Nanobody substitutions at the surface of a DinB superfamily protein

A surface that mixes exposed tryptophans with histidines, asparagines and positively charged side chains poses an awkward chemical problem. A binder must cover the rings while finding partners for the polar groups it takes out of water. Here that surface belonged to a bacterial DinB superfamily protein, and the binder was a nanobody. All structures and binding outcomes below were computed, and none was measured in an assay.

Target sequence: MPRPKTKTELLSQSTENLDKLNGLINSLSLEEQLRDFETPTMNRNIRDVLAHLHHWHLMFLGWYTEGMDGGRPAIPAKGYNWRTLPDLNREIWKKYQDHSLESIRKAFSNSHAEVTNLVQHHSQEELFERKRYAWTGNNAMAAYIIGVLSSHYVWALKLIKKGKKQKKGGN

Starting nanobody: QVQLVESGGGLVQPGGRLRLSCAASGFIDYFMVMQWYRQSPGTERELVAAIAIGVDDTDYGDSVKGRFTISRDNAKTTVYLEMNSLKPEDTATYYCSALDDEDEYWGRGTQVTVSS

Computed backbone of the complex, before any changes:
Amino acid sequence: MPRPKTKTELLSQSTENLDKLNGLINSLSLEEQLRDFETPTMNRNIRDVLAHLHHWHLMFLGWYTEGMDGGRPAIPAKGYNWRTLPDLNREIWKKYQDHSLESIRKAFSNSHAEVTNLVQHHSQEELFERKRYAWTGNNAMAAYIIGVLSSHYVWALKLIKKGKKQKKGGN
Amino acid sequence: QVQLVESGGGLVQPGGRLRLSCAASGFIDYFMVMQWYRQSPGTERELVAAIAIGVDDTDYGDSVKGRFTISRDNAKTTVYLEMNSLKPEDTATYYCSALDDEDEYWGRGTQVTVSS
């Protein structure tokens, strides 16, 4: 899927990928939704995957709020940089281990809505012009939004499909 | 399947320059990060540089900051490491790595040797 280049494409691709993700999950029985993948890595099951997506929504919203208020948010997170992303993702994974799939699905749905509402309230130029805001450096704001919405959901779909394909004994 | 292929290594004098390339195949635009590691015999792999795909934010190890630059092409499947002011201690096998939040993919490495 090509990266969106317009506000309309960003919203439509994010909705399409969300619908595919929810459709995949809803096609499974509750037991299958809860079961660990056969050969998991760090994100062992659907709850872990959705919690990961949800937390990245919250991180973007934090960057946005601090940055638009004139601050310099620590991107990707305080105490982390892109060299230490695996450590950051492990800490994210640890934060949600006590949460149910049901609670995470609600949280994910809400944070998706928050990010998409933010997109809807900005113009094409505000989202896609590079170097428009100090906190985005050389990037457009949309580059960060794509990374936590449309593109990130493609990763989630592929990971869940991989984990469930092995359990189903075939393609 | 994802494959990463490094190229551009070689022998260079101290103070010299090299550019390494990492080409990804079988890959779709959902990697979070691409990275360069290096390793000398008898040592653990050292993370050299990272680039967050899509946003092009970069980070560097302290020993190479100011001398090395990580970048990518607009086709989004090739990542570069521009190495300037090379020192004998930069001698190592350089590995390309890619992360998709979950899986870590590795190339086979390319040798960089800095000597008089």

Numbering is sequential along each chain and follows no antibody scheme. Every substitution was in the binder, and each variant was compared with the parent sequence, meaning the best design up to that point.

The first variant was V55H in CDR2. Val55 lay against target Trp82, Ala143 and Tyr144, and its backbone hydrogen-bonded to Asn139. The binder bearing V55H was predicted to perform like the parent sequence, which was kept. Histidine touched Trp82, Asn139 and Tyr144 without the hydrogen bond, suggesting room for a ring but no advantage in it.

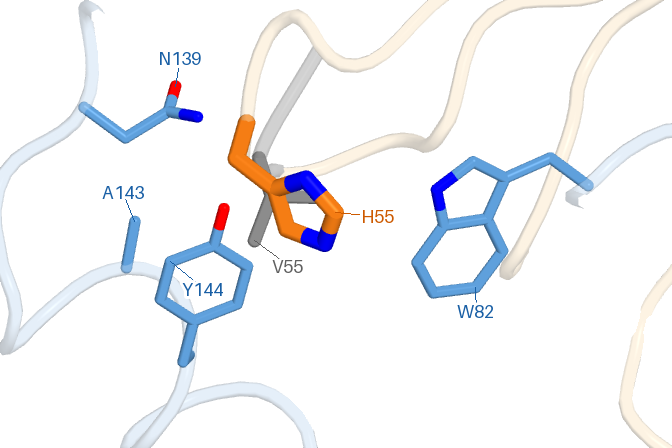
V55H, with the old side chain gray, the new one orange, and target Trp82, Asn139, Ala143 and Tyr144 blue. These views use one predicted model apiece and draw its polar contacts as dashes; some don't hold up in repeat predictions, and the text doesn't count them.

D29L and Y30N came together in CDR1, where Asp29 touched target Arg3 and Tyr30 rested on Trp155. For this binder, the pair was computed to be binding-neutral and was dropped. Leu29 found no steady partner, and Asn30 only grazed target Gly147 and Ser151. A new backbone hydrogen bond from binder Gly54 to Arg3 may have offset the losses.

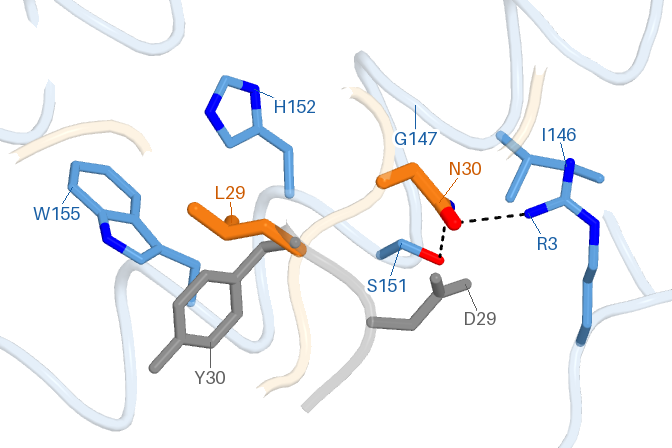
D29L and Y30N near target Arg3, Gly147, Ser151 and Trp155, with the old binder overlaid on the new pose.

G54A added a methyl group in CDR2, where glycine brushed target Arg3, Asn139 and Ala143. Relative to the parent sequence, its predicted binding was about the same, and glycine stayed. Alanine barely reached Arg3 and Ala143, so it probably buried little extra surface.

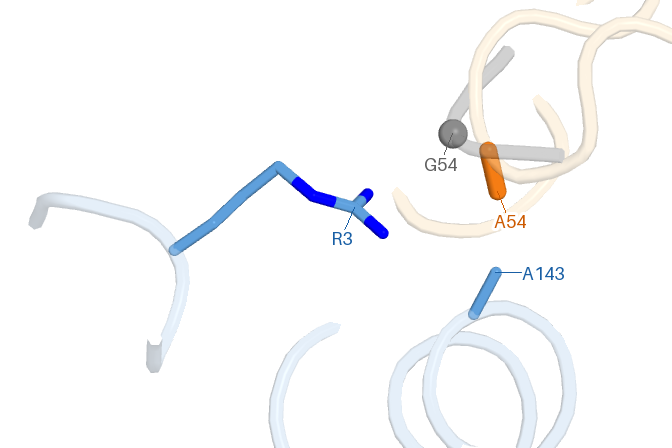
G54A beside target Arg3 and Ala143.

D29Q replaced the aspartate next to target Arg3 with a longer, neutral amide. The binder bearing D29Q outperformed the parent sequence in the prediction and took its place. Gln29 settled on target Trp155, while binder Tyr30 now lay against Ala143 and Gly147 and hydrogen-bonded to the Ala143 backbone. The benefit plausibly came from this reseating of the loop.

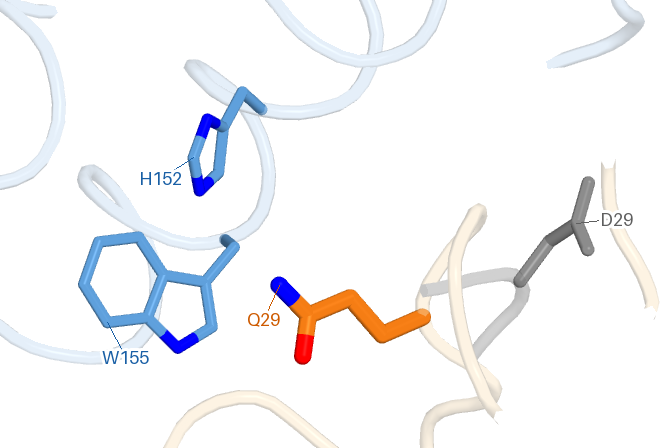
D29Q near target His152 and Trp155, with the old binder overlaid on the new pose.

Y30S removed that tyrosine ring, which spanned target Arg3, Ala143, Ile146, Gly147 and Ser151. For this binder, Y30S was predicted to hinder binding and was discarded. Serine touched only Gly147, and binder Phe27 left target Val154, Trp155 and Lys158. New contacts elsewhere apparently could not replace the lost CDR1 packing.

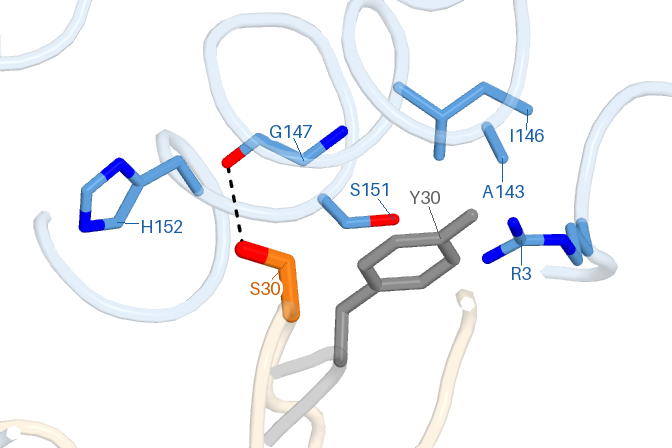
Y30S among target Arg3, Ala143, Ile146, Gly147 and Ser151.

Y30N with V55T changed the same tyrosine and the valine that contacted target Asn139 and Tyr144. Relative to the parent sequence, the pair was expected to bind worse and was not kept. The pose shifted, Asn30 scarcely touched the target, and Thr55 retained only Tyr144. Binder Phe27 and Gln29 both left Trp155. Thinner packing was a likely cause, though neither substitution could be blamed separately.

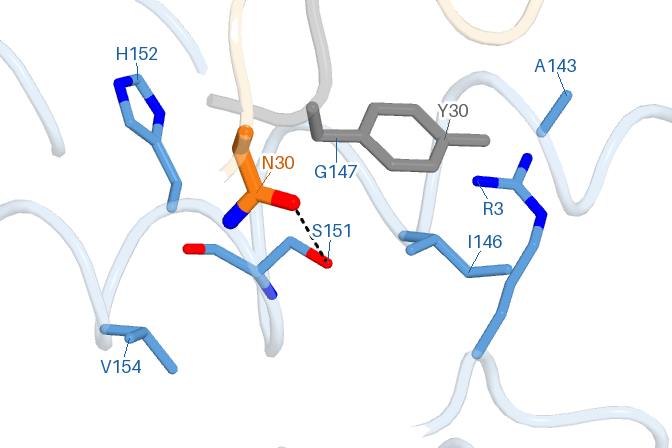
Y30N near target Ala143, Gly147, Ser151 and Val154.

D57W put an indole in CDR2, where Asp57 touched target Trp82. The binder bearing D57W was predicted to outperform the parent sequence and replaced it. Trp57 spread across target Asn81, Trp82 and Arg83, and binder Gln35 and Asp56 gained hydrogen bonds to Arg83 and Asn138, respectively. A broad ring suits both aromatic and arginine neighbors, which probably outweighed the lost salt bridge between binder Asp59 and Arg83.

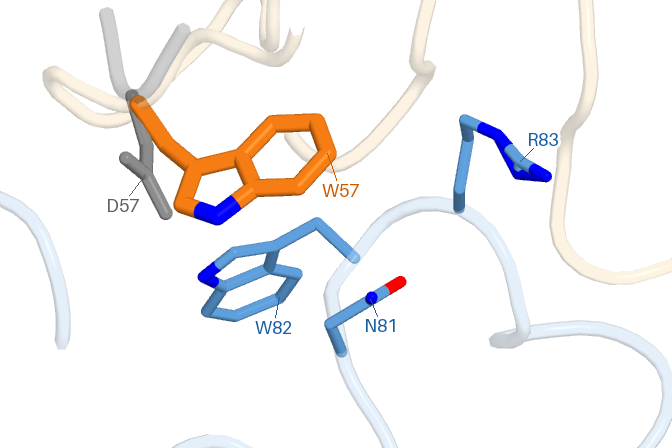
D57W against target Asn81, Trp82 and Arg83.

Y30D and L99M changed the tyrosine on the target's Ala143 to Ser151 stretch and a CDR3 leucine touching Arg83. For this binder, the combination was modelled as binding-neutral, and the parent sequence stood. Asp30 formed a salt bridge with target Arg3 and hydrogen bonds with Ser151, while Met99 reached Pro86 as well as Arg83. Well-matched polar contacts may have substituted for the ring, although methionine could also have compensated.

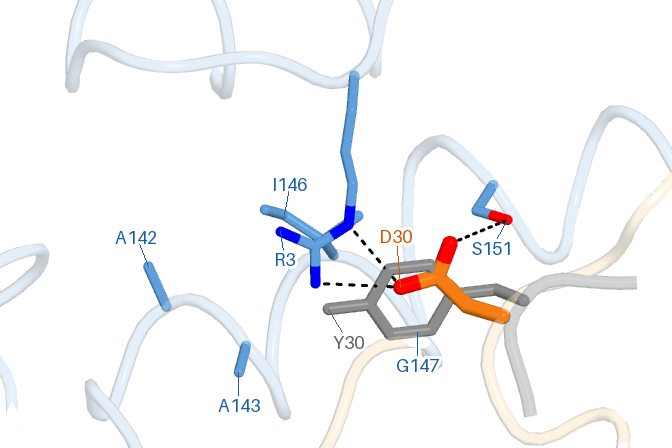
Y30D near target Arg3, Ala143, Gly147 and Ser151.

E102V removed a CDR3 carboxylate that hydrogen-bonded to target Asn43. Relative to the parent sequence, E102V was predicted to bind about equally and was set aside. Valine nestled against target Met42, Pro86 and Arg90, while binder Asp101 took up Asn43 and gave up its bonds to His52 and His152. This looked like an even trade.

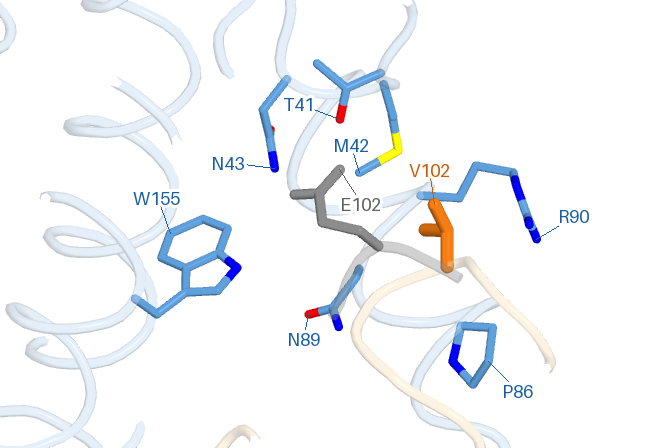
E102V near target Met42, Asn43, Pro86 and Arg90.

F27M replaced the CDR1 ring lying on target Val154, Trp155 and Lys158. The binder bearing F27M performed like the parent sequence in the calculation and was not adopted. Methionine kept only Lys158, so the ring's other contacts seemed dispensable by themselves.

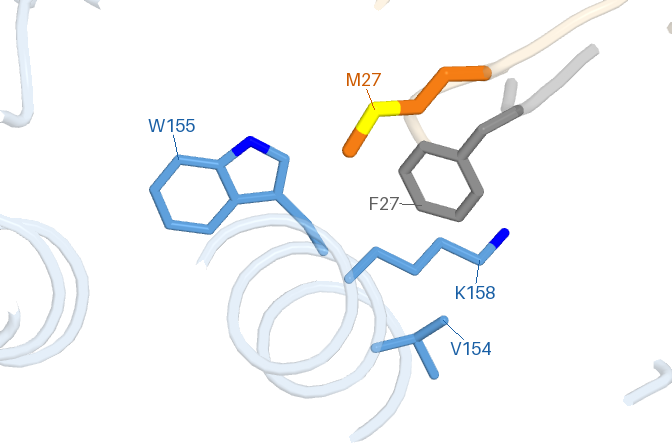
F27M beside target Val154, Trp155 and Lys158.

V55E and D101R were introduced together. Val55 touched target Trp82 and Tyr144, while Asp101 in CDR3 hydrogen-bonded to His52, Asn89 and His152 and lay against Trp155. For this binder, the pair was predicted to hinder binding severely and was rejected. In a shifted pose, Glu55 made only a backbone hydrogen bond to Asn139. Arg101 bonded to Gly147, Ser151 and His152 but not His52 or Asn89. A long cation may have fitted that polar cluster poorly, but the lost valine packing was another possible cause.

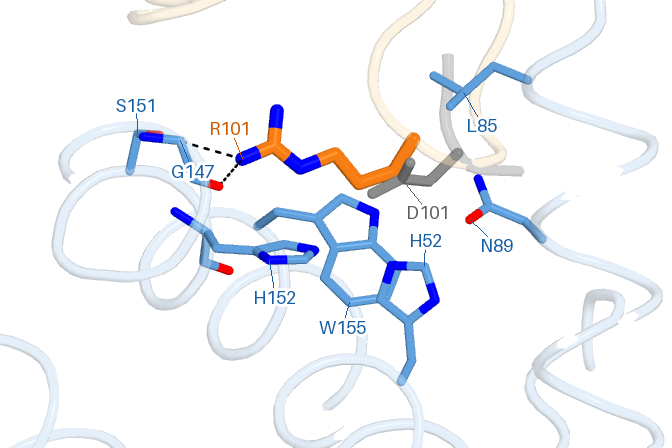
D101R among target His52, Asn89, Gly147, Ser151, His152 and Trp155.

Y30R put a flexible cation in place of the tyrosine touching target Arg3 and the Ala143 to Ser151 stretch. Relative to the parent sequence, Y30R was computed to bind worse, so tyrosine stayed. Arg30 hydrogen-bonded to target His152 and the Gly147 backbone and touched Trp155, but binder Gln29 lost Trp155 and Phe31 lost Trp56 and Trp82. Those new bonds apparently came at too great a cost to the surrounding loop.

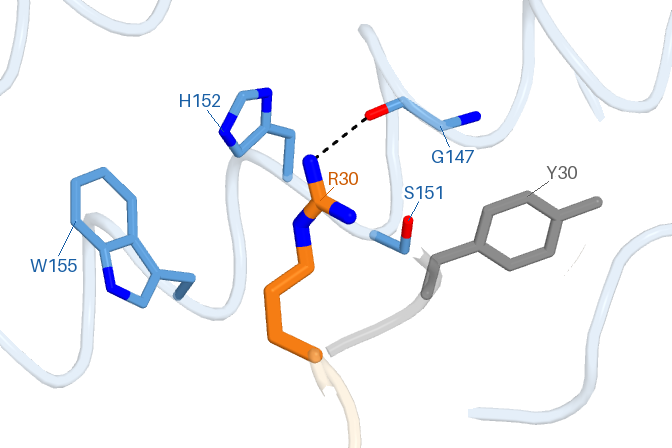
Y30R near target Gly147, Ser151, His152 and Trp155, with the old binder overlaid on the new pose.

D101Q removed the charge from the residue bonded to target His52, Asn89 and His152. The binder bearing D101Q was predicted to match the parent sequence, which remained in place. Glutamine preserved all three partners and the Trp155 contact, suggesting that hydrogen bonding mattered more here than negative charge.

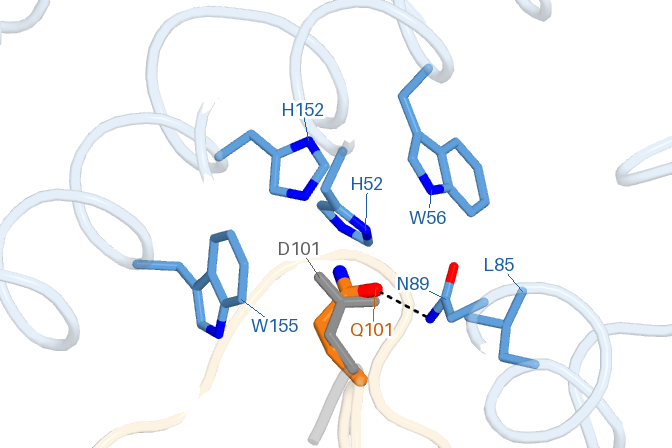
D101Q among target His52, Asn89, His152 and Trp155.

W57N with D101P changed both the indole on target Asn81, Trp82 and Arg83 and the aspartate in the histidine cluster. For this binder, the pair was expected to hinder binding greatly and was discarded. The pose moved, and Asn57 made only glancing contacts. Pro101 still touched His52 and Trp155, but proline has no polar side chain, and the hydrogen bonds vanished. Two anchors had probably been weakened at once, in unknown proportions.

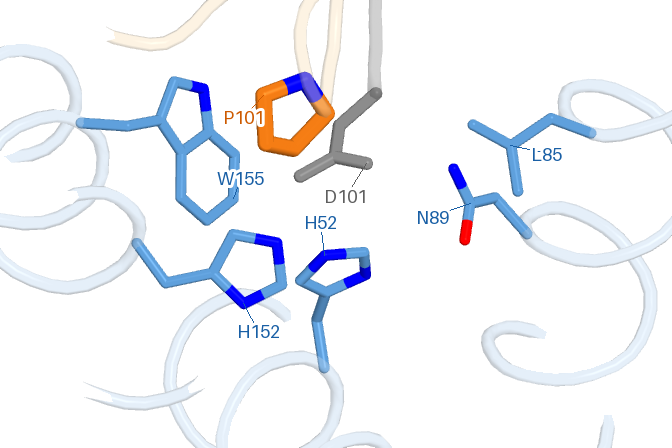
D101P near target His52, Asn89, His152 and Trp155.

G54K placed a long, positive side chain where glycine skimmed target Arg3 and Ala143. Relative to the parent sequence, G54K was predicted to bind worse and was dropped. Lys54 made only a backbone hydrogen bond to Arg3, and CDR1 rearranged, with Tyr30 replacing Phe27 and Gln29 on target Trp155. Since alanine had been tolerated, bulk or like charge near Arg3 might have been responsible, though the contacts did not settle this.

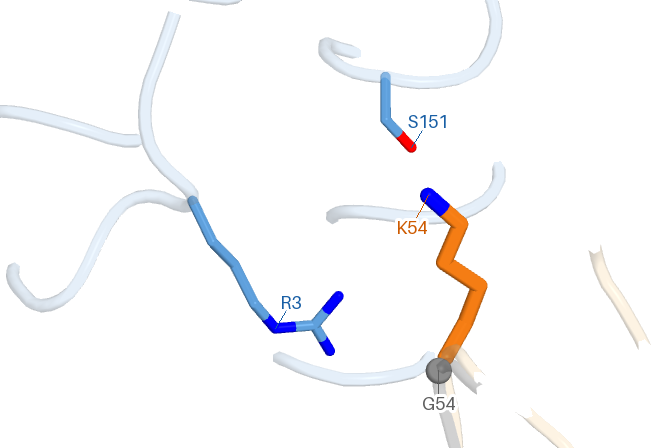
G54K near target Arg3 and Ser151.

Q29D and M32R came together in CDR1, restoring the original aspartate where Gln29 touched target Trp155 and replacing a methionine with no steady target contact. The binder bearing both was predicted to outperform the parent sequence and was carried forward. The pose shifted, with the Asp29 backbone bonding to target Arg3 and Tyr30 moving onto Val154, Trp155 and Lys158. Arg32 lay along target Trp56 and Leu85 and hydrogen-bonded to His152 and the Gly147 backbone. Its aliphatic stem and polar tip plausibly suited this mixed surface, but neither substitution was tested alone in this background.

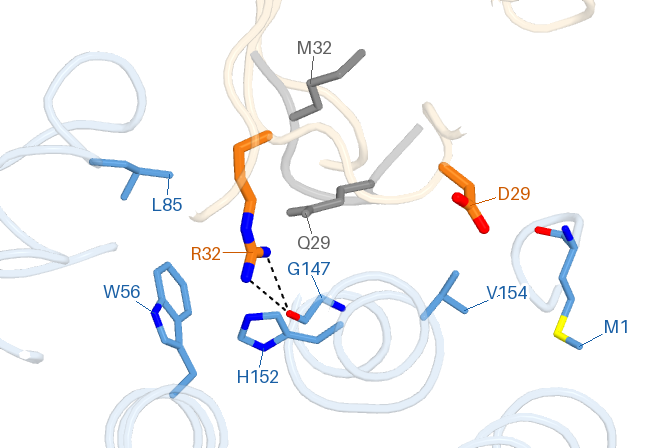
Q29D and M32R near target Trp56, Leu85, Gly147 and His152, with the old binder overlaid on the new pose.

That variant was the best overall, with a confidently modelled interface and far better predicted binding than the start. Because position 29 had reverted, it differed from the start only by M32R and D57W.

Final nanobody: QVQLVESGGGLVQPGGRLRLSCAASGFIDYFRVMQWYRQSPGTERELVAAIAIGVDWTDYGDSVKGRFTISRDNAKTTVYLEMNSLKPEDTATYYCSALDDEDEYWGRGTQVTVSS

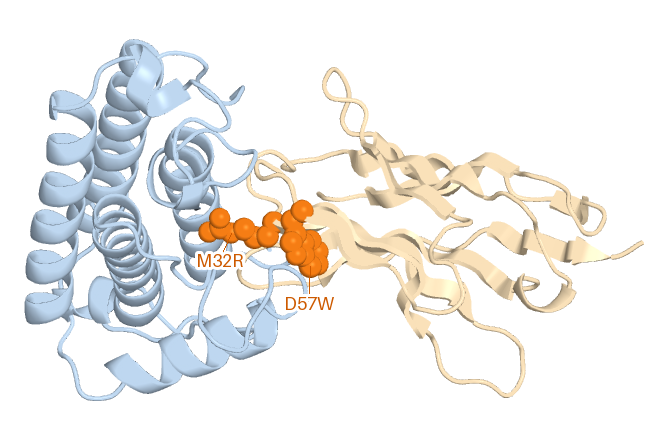
The final complex, with the target pale blue, the binder pale orange and side chains that differ from the start as orange spheres.

For this target, the predictions favor a large aromatic at binder position 57, covering target Asn81, Trp82 and Arg83. They favor a hydrogen-bonding side chain at 101, aspartate or glutamine, for target His52 and His152. Arginine at 32, alongside Asp29, appears to suit the surface from target Trp56 and Leu85 to His152. Tyrosine is the best-supported choice at 30, although aspartate held level when paired with L99M. Positions 27 and 102 allow some latitude, 55 accepts valine or histidine, and 54 is best kept small. The predictions argue against serine or arginine at 30 and lysine at 54. They also argue against combinations that disrupt the hydrogen bonds at 101 while stripping the packing from 55 or 57.